Researcher: An aspartate sits in a loop between helices at this site on COMM domain containing 7, from teleost fish. Our binder is a nanobody.

The target sequence is: MLQLHFTKDTLPDSVSTDFQNCNKFSEQQFVSLTDIIFRFLVDPKEADRFLQQLSEFAGENGMSAGPLRNLVKSVLLVPHGALKKTLNADQVKEDLVTLGLNEDKALHFSNQWKVHYPVLSRLAVGQTLMVNQLVDMEWKFGG

The starting nanobody is: QVQLQESGGGLVQPGGSLRLSCAASGTTLSDLVMGWYRQAPGKERELVASITSSDNTYYAESVEGRFTISRDNVKNTLYLQMNSLKPEDTAMYYCRDLFSSSWGQGTQVTVSS

Predicted structure:
């Protein structure tokens, strides 16, 4: 049983598999994917742009869009739960490593969490609808 | 490729107002999450305000209620209206996409009696 900060729920095995598959990205690919994810998190009303950016990323890297979207749905669980539980960057990094992500990738993602947290936390506090949109995107990639 | 030009800084007395401008070319500002940053002497750069493509705004606690970020999509220009200026607001001000790695020249704001 995984011990995680961002959730007390038992996660499907596919989530850990998706994080391990993130390790197959080059450093540059993972940085680019992280940028796409955080651009969506700070501006979630732009769901069509998010999906377009994921499709372009998939094409540039020889991936099918469907598998990429499933992988990204798993990744989004972490910032969604981290925001609800007010996690710091170290806790986010620890959870990503526990889920199987390489330490260098986990450090990069957690640094982006730290950089963008002031904006994310103000959006969540002031915008209940924004929290609901993140939950919907987590499961359906609604546009 | 992308060019951002800050302007509108100057010397102003405490309590005064300034409006900063950021003219953009080579990009469409309405597609970006844009921010105003400032750097006071001897301090790190800090984000003071941002605006998303859907017009959601963020303000740092130190400027909330006094500064207003806005965007004119026709002119492709970002603005920062600064009211009730304090000496602590003295800094070089920069506009930037929150996800960019580069900085422009900035525009100096000096608030002194």
């Amino acid at each position: 049983m995984l011990q995680l900060h961002f959730t007390k729920d038992t996660l499907p095995d596919s989530v850990s598999t998706d994080f391990q598959n993130c390790n197959k990205f080059s450093e540059q690919q993972f940085v680019s994917l992280t940028d796409i994810i955080f651009r969506f998190l700070v501006d979630p009303k732009e769901a069509d742009r998010f999906l377009q950016q994921l499709s372009e990323f998939a094409g540039e890297n020889g991936m099918s869009a469907g598998p990429l979207r499933n992988l990204v749905k798993s990744v989004l669980l972490v910032p969604h739960g981290a925001l609800k539980k007010t996690l710091n960057a170290d806790q986010v990094k620890e959870d990503l490593v526990t889920l199987g992500l390489n330490e260098d990738k986990a450090l990069h993602f957690s640094n982006q969490w730290k950089v963008h947290y002031p904006v994310l936390s103000r959006l969540a506090v002031g915008q209940t609808l924004m929290v609901n949109q993140l939950v919907d995107m987590e499961w359906k990639f609604g546009g | 490729q992308v060019q951002l030009q800050e302007s509108g800084g100057g010397l102003v007395q405490p309590g005064g107002s300034l409006r900063l401008s950021c003219a953009a070319s080579g990009t469409t500002l309405s597609d970006l999450v844009m921010g105003w940053y400032r750097q006071a002497p001897g301090k790190e750069r800090e984000l003071v305000a941002s605006i998303t493509s859907s017009d959601n705004t963020y303000y740092a606690e130190s400027v909330e209620g006094r500064f207003t970020i806005s965007r004119d999509n026709v002119k492709n220009t970002l603005y920062l209206q600064m009211n009730s200026l304090k000496p602590e607001d003295t800094a070089m001000y920069y506009c930037r996409d929150l996800f960019s790695s580069s900085w422009g020249q900035g525009t100096q704001v000096t608030v002194s009696s």

How do they meet?

Modeller: Every structure and binding outcome here comes from computation, not measurement. Numbering runs sequentially along each chain, with no antibody scheme. That aspartate, target Asp43, takes hydrogen bonds from Thr52, Ser53 and Ser54 in the binder's CDR2 loop. The binder's Tyr58, Tyr59 and Glu64 gather around target Arg122, while its CDR3 loop lies against target Arg39 and His116.

Researcher: Binder Ser53 hydrogen-bonds to target Asp43, Glu46 and Arg49. Should the S53Y candidate bind worse than the start?

Modeller: No, it should bind better. Tyr53 keeps the backbone hydrogen bond to Asp43 and rests against all three residues, so broader packing plausibly outweighs the lost serine bonds. This candidate becomes the reference, the best design so far, on which the next replacement is made.

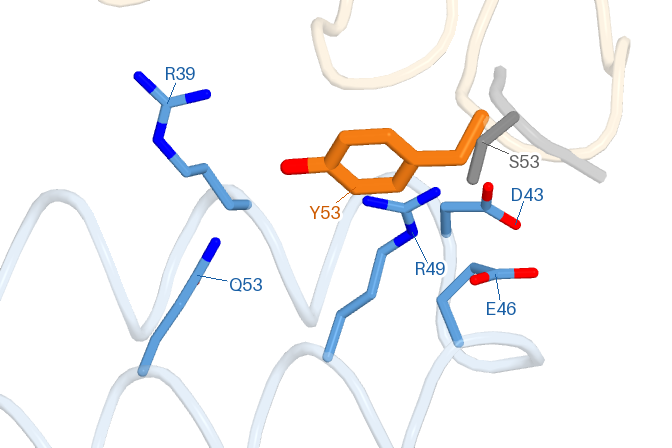
S53Y near target Asp43, Glu46 and Arg49, with the old side chain gray, the new one orange and target residues blue. In every panel, a dashed line is a polar contact in that particular model; the text counts only contacts that most of the models share.

Researcher: In CDR3, Leu98 grazes target His116, and Phe99 lies against target Phe38, Arg39, Val42 and His116. After L98P with F99I, does predicted binding go down?

Modeller: Yes, sharply, and the reference stays. No reliable binding arrangement emerges. Proline may distort the loop, or isoleucine may cover the surface poorly, but their effects can't be separated.

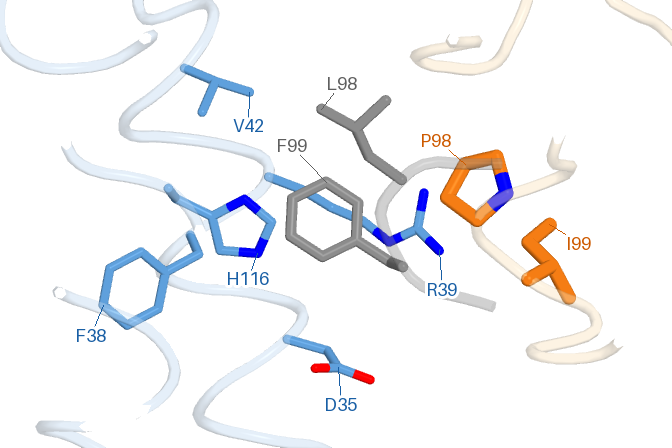
L98P and F99I, overlaid on the earlier pose, near target Phe38, Arg39 and His116.

Researcher: Predict the consequence of Y53H, D97F and F99R for target engagement. Binder Asp97 forms a salt bridge with target Arg39, and the two aromatic residues pack as described.

Modeller: Probably much weaker engagement, so none is kept. The nanobody can't be placed with confidence. Removing an acid and adding a positive charge near Arg39 could cause repulsion, though losing the tyrosine may also matter.

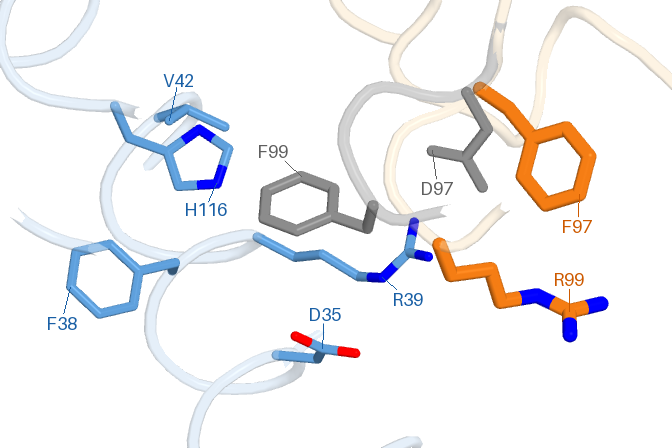
D97F and F99R, overlaid on the earlier pose, near target Asp35, Arg39 and His116.

Researcher: Binder Ser50, in CDR2, only brushes target Val119. Should S50K bind worse than the reference?

Modeller: Yes, it should be far worse, and it is dropped. There is no dependable pose to inspect, but a long, charged side chain may fit badly beside that hydrophobic valine.

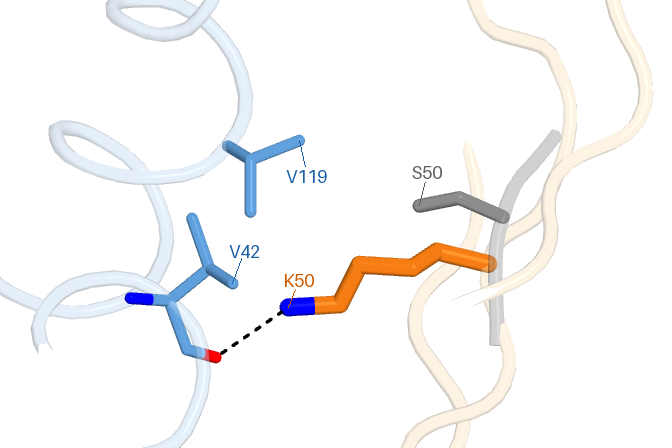
S50K with target Val42 and Val119.

Researcher: Binder Leu98 has just that glancing contact with target His116. After L98V alone, does predicted binding fall?

Modeller: Yes, steeply, so leucine stays. The candidate finds no convincing placement. Such a faint contact doesn't explain so large a loss; perhaps the shorter side chain supports CDR3 less well.

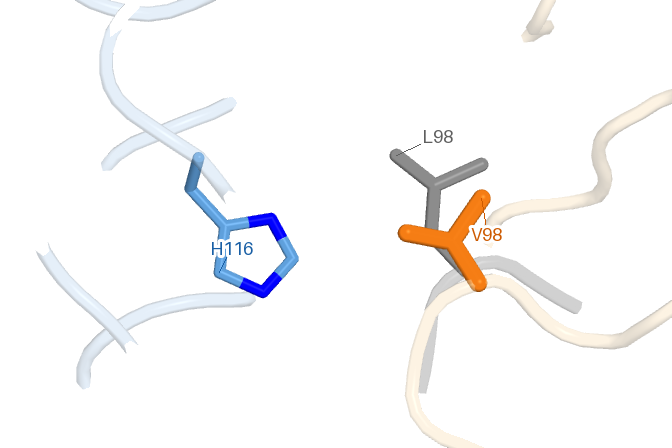
L98V with target His116.

Researcher: Binder Ser30, in CDR1, is at the fringe of target Arg49. What does S30R do to engagement?

Modeller: It probably strengthens it, and Arg30 joins the reference. The arginine hardly reaches Arg49 either, so the contacts leave this gain unexplained.

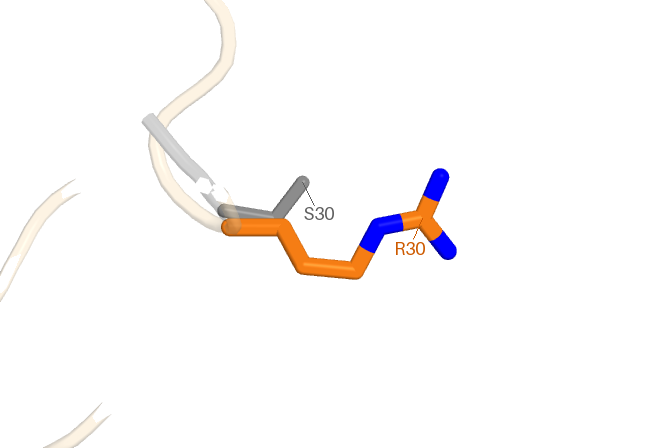
S30R, with no target residue close enough to draw.

Researcher: Binder Tyr58 rests on target Pro118, Val119 and Arg122, while Leu98 skims target His116 and Val119. Should Y58F with L98I bind worse?

Modeller: No, it should bind about the same, and the reference is unchanged. Phe58 covers the same residues and Ile98 leans on His116, suggesting that the tyrosine hydroxyl is dispensable. Isoleucine branches near the backbone as valine does, so branching alone seems not to explain L98V.

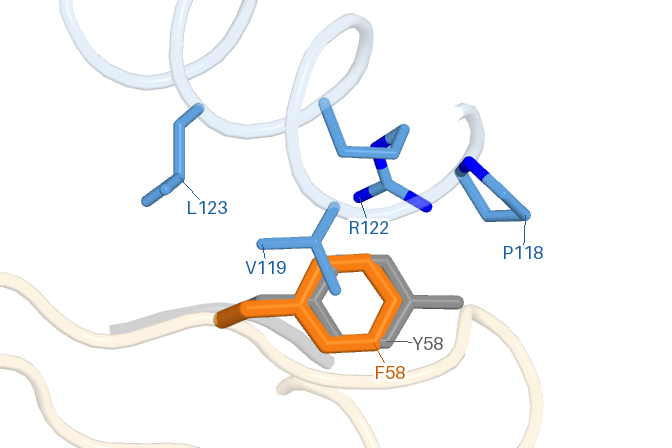
Y58F with target Pro118, Val119, Arg122 and Leu123.

Researcher: In CDR1, Val33 touches target Val42, whereas Asp55 in CDR2 has no lasting target contact. After V33I and D55G, does predicted binding go down?

Modeller: No, it goes up, and both are carried forward. Ile33 reaches target Arg39 as well as Val42, and binder Tyr53 gains a hydrogen bond to target Gln53. The extra carbon may fill a gap, while glycine may ease the turn or remove a charge near the target's acids. Neither can take the credit alone.

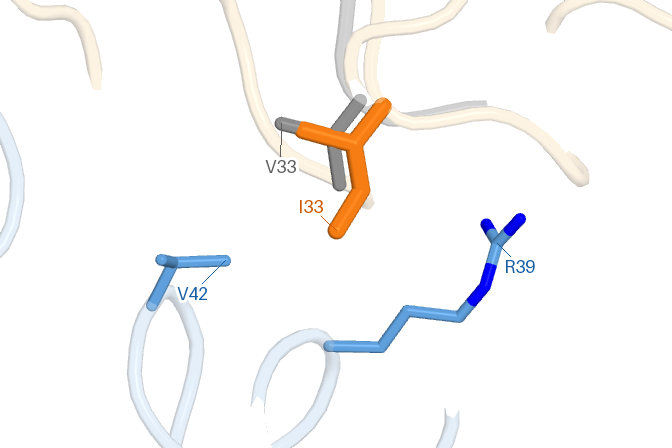
V33I with target Arg39 and Val42.

Researcher: Binder Tyr53 now hydrogen-bonds to target Arg39 and Gln53 on top of its earlier contacts, and Tyr59 has a backbone bond to target Arg122. Predict the effect of Y53F with Y59W.

Modeller: Probably much weaker engagement, so both tyrosines stay. The backbone bonds survive, but Phe53 has no hydroxyl for Arg39 or Gln53 and stops packing against target Asp43. That may account for the loss, although the bulkier Trp59 could contribute.

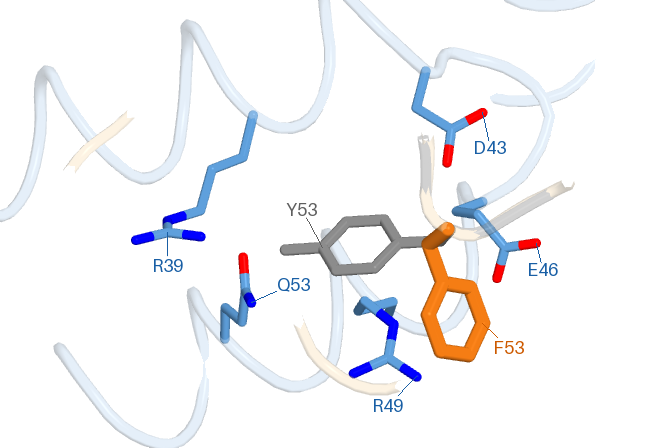
Y53F with target Arg39, Asp43 and Gln53.

Researcher: Binder Ser50 still brushes target Val119, and Phe99 sits against target Asp35, Phe38, Arg39 and His116. Should S50F with F99H bind worse?

Modeller: Yes, it is expected to be worse than the reference, and is set aside. The nanobody shifts: Phe50 meets target Val119, Arg122 and Leu123, His99 meets target Val115, and binder Thr52 loses its packing on target Asp43. Bulk at position 50 may push the binder out of place, which would fit S50K too, but His99 could share the blame.

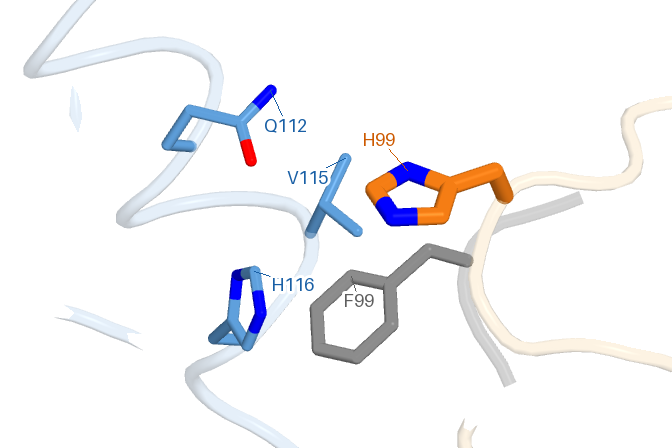
F99H, with the old binder overlaid on the new pose, near target Gln112, Val115 and His116.

Researcher: Y53S restores the binder's original serine, removing the ring that lies along target Asp43, Glu46 and Arg49. Does predicted binding drop?

Modeller: Yes, it drops, and tyrosine is retained. Ser53 touches Glu46 and hydrogen-bonds to Arg49, but lacks the bonds to target Arg39 and Gln53. As in the first comparison, serine seems too small to span this patch.

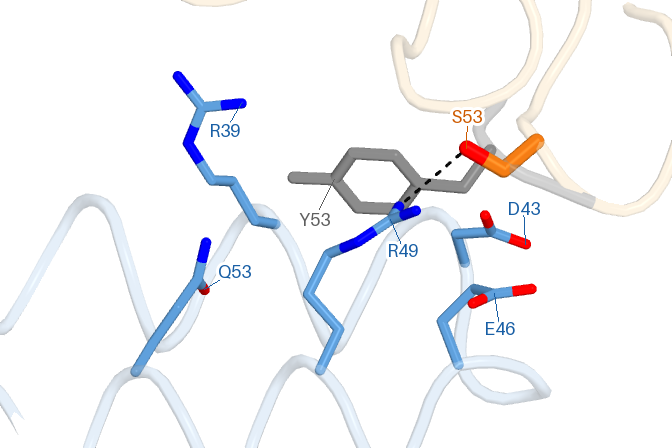
Y53S with target Asp43, Glu46 and Arg49.

Researcher: Binder Thr52 both hydrogen-bonds to target Asp43 and nestles against it. What follows for engagement from T52H?

Modeller: Probably a large loss, so threonine stays. No trustworthy pose results. A small hydroxyl-bearing side chain suits a close approach to a carboxylate, and the histidine ring probably crowds it.

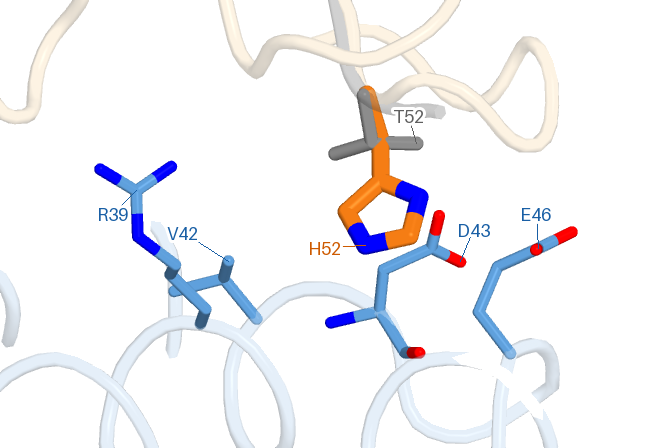
T52H, overlaid on the earlier pose, near target Val42 and Asp43.

Researcher: Y53R gives up the binder's ring and its hydroxyl bonds to target Arg39 and Gln53. Should it bind worse?

Modeller: No, it should roughly match the reference, which keeps tyrosine. Arg53 packs along target Glu46 and Arg49 and forms a salt bridge with Glu46. That gain may be cancelled by Arg49's nearby positive charge and by two lost salt bridges, from binder Asp31 to Arg49 and binder Asp97 to Arg39.

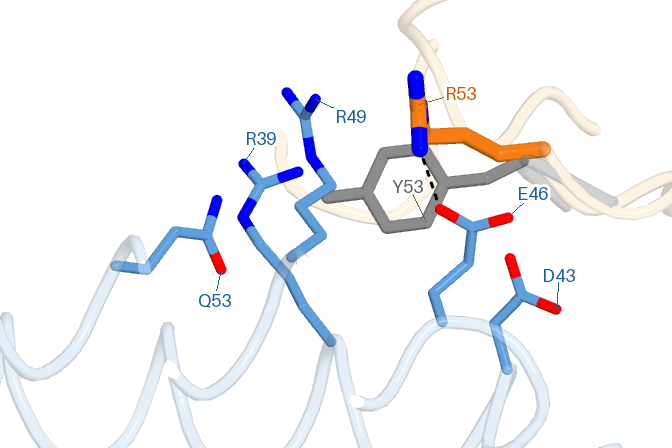
Y53R with target Arg39, Glu46 and Arg49.

Researcher: Binder Asn56 lightly touches target Asp43 and Lys45, Leu98 grazes target His116, and Phe99 covers target Asp35, Phe38, Arg39 and His116. After N56S, L98M and F99N, does predicted binding go down?

Modeller: No, it rises, and all three enter the reference. Ser56 hydrogen-bonds to Lys45, and Met98 settles against target Val115 and His116. Asn99 touches Asp35 and hydrogen-bonds to target Gln112 and His116. Flexible packing and new polar bonds apparently outweigh the losses, which include binder Tyr53's bond to Arg39. Each replacement's share is unknown.

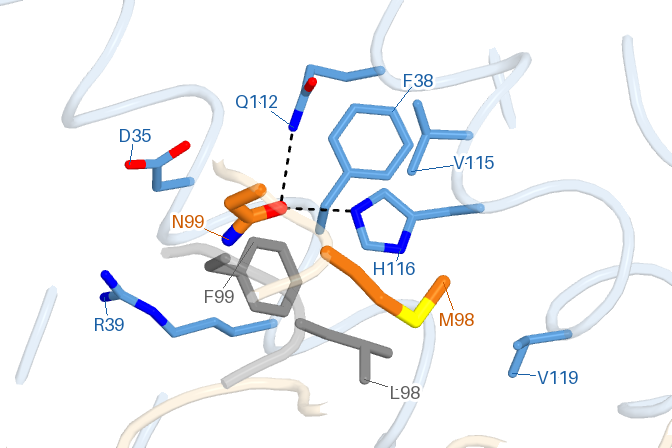
L98M and F99N with target Asp35, Gln112, Val115 and His116.

Researcher: Binder Ser54 holds target Asp43 through backbone and side-chain hydrogen bonds, and touches target Lys45 and Glu46. Predict the consequence of S54K.

Modeller: Probably far weaker engagement, so serine remains. The binder's position becomes uncertain. Despite the acids nearby, lysine removes a well-placed hydroxyl and may bring bulk and like charge too near Lys45.

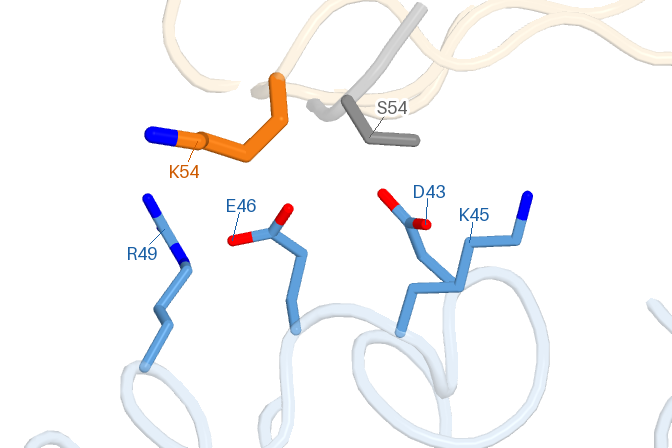
S54K with target Asp43, Lys45 and Glu46.

Researcher: Binder Ile33 contacts target Arg39 and Val42, and Tyr53 now rests on target Glu46 and Arg49. Should I33T with Y53R bind worse?

Modeller: No, it should be about level, and the reference stands. Thr33 retains only Val42, while Arg53 again pairs with Glu46 close to the positive Arg49. Binder Asp97 regains its salt bridge to Arg39, so gains and losses may balance.

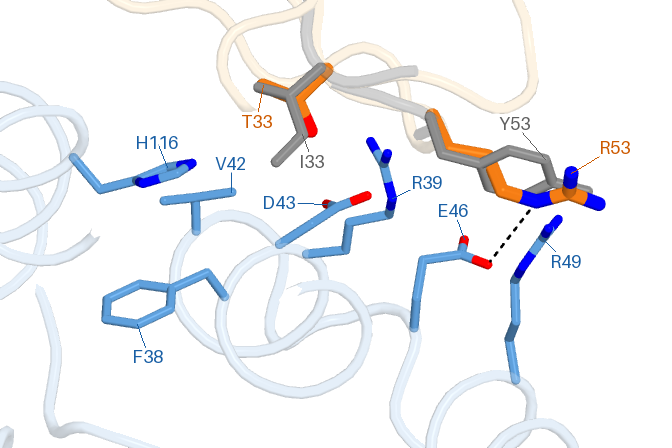
I33T and Y53R with target Arg39, Val42, Glu46 and Arg49.

Researcher: Y53K puts lysine in place of that same binder ring on target Glu46 and Arg49. Does predicted binding decline?

Modeller: Yes, greatly, and lysine is not kept. With no credible pose, contacts can't explain it. Since arginine is tolerated, charge alone seems an unlikely cause; its flat end group may stand in for a ring as lysine's amine cannot.

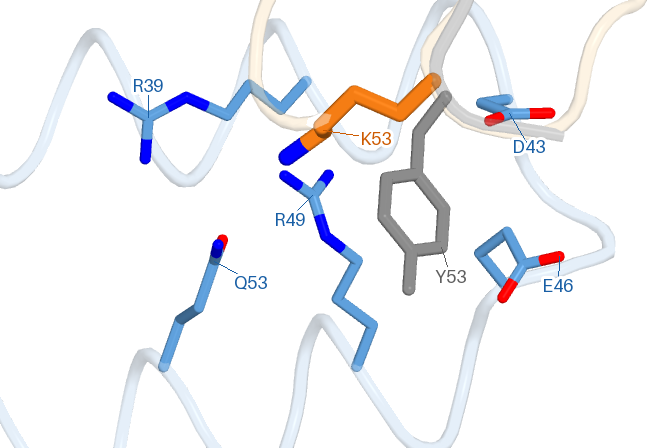
Y53K, overlaid on the earlier pose, near target Asp43, Glu46 and Arg49.

Researcher: Which design comes out best overall?

Modeller: The one carrying S30R, V33I, S53Y, D55G, N56S, L98M and F99N. It is predicted to bind far better than the start, with a confidently modelled interface.

Its sequence is: QVQLQESGGGLVQPGGSLRLSCAASGTTLRDLIMGWYRQAPGKERELVASITYSGSTYYAESVEGRFTISRDNVKNTLYLQMNSLKPEDTAMYYCRDMNSSSWGQGTQVTVSS

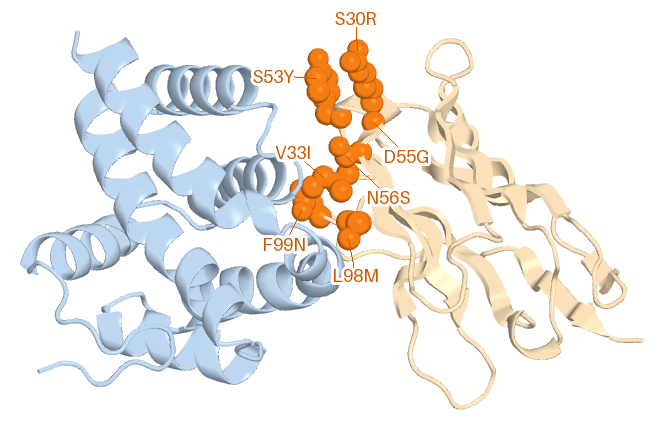
The final complex, with the target pale blue, the binder pale orange and side chains that differ from the start as orange spheres.

Researcher: What does this target want from a binder?

Modeller: The predictions favor small hydroxyl side chains at binder positions 52 and 54, holding target Asp43. Between them they favor tyrosine, lying across target Glu46 and Arg49, with arginine about equal. An aromatic ring at binder 58 covers target Pro118, Val119 and Arg122, while the binder's Tyr59 backbone and Glu64 hold that arginine.

In CDR3, they favor Met98 against target Val115 and His116 and a polar Asn99 toward target Gln112, as a set with binder Ser56 at target Lys45. Binder Ile33, on target Arg39 and Val42, is likewise favored together with Gly55. Binder Arg30 helps for no evident reason.

They argue against lysine at binder positions 50, 53 or 54, histidine at 52, serine at 53 and valine at 98. Phenylalanine at 50 or 53 and proline at 98 are suspect too, though seen only in combinations. Around the target's acidic loop, they favor fitting shape and hydrogen bonds over simply adding positive charge.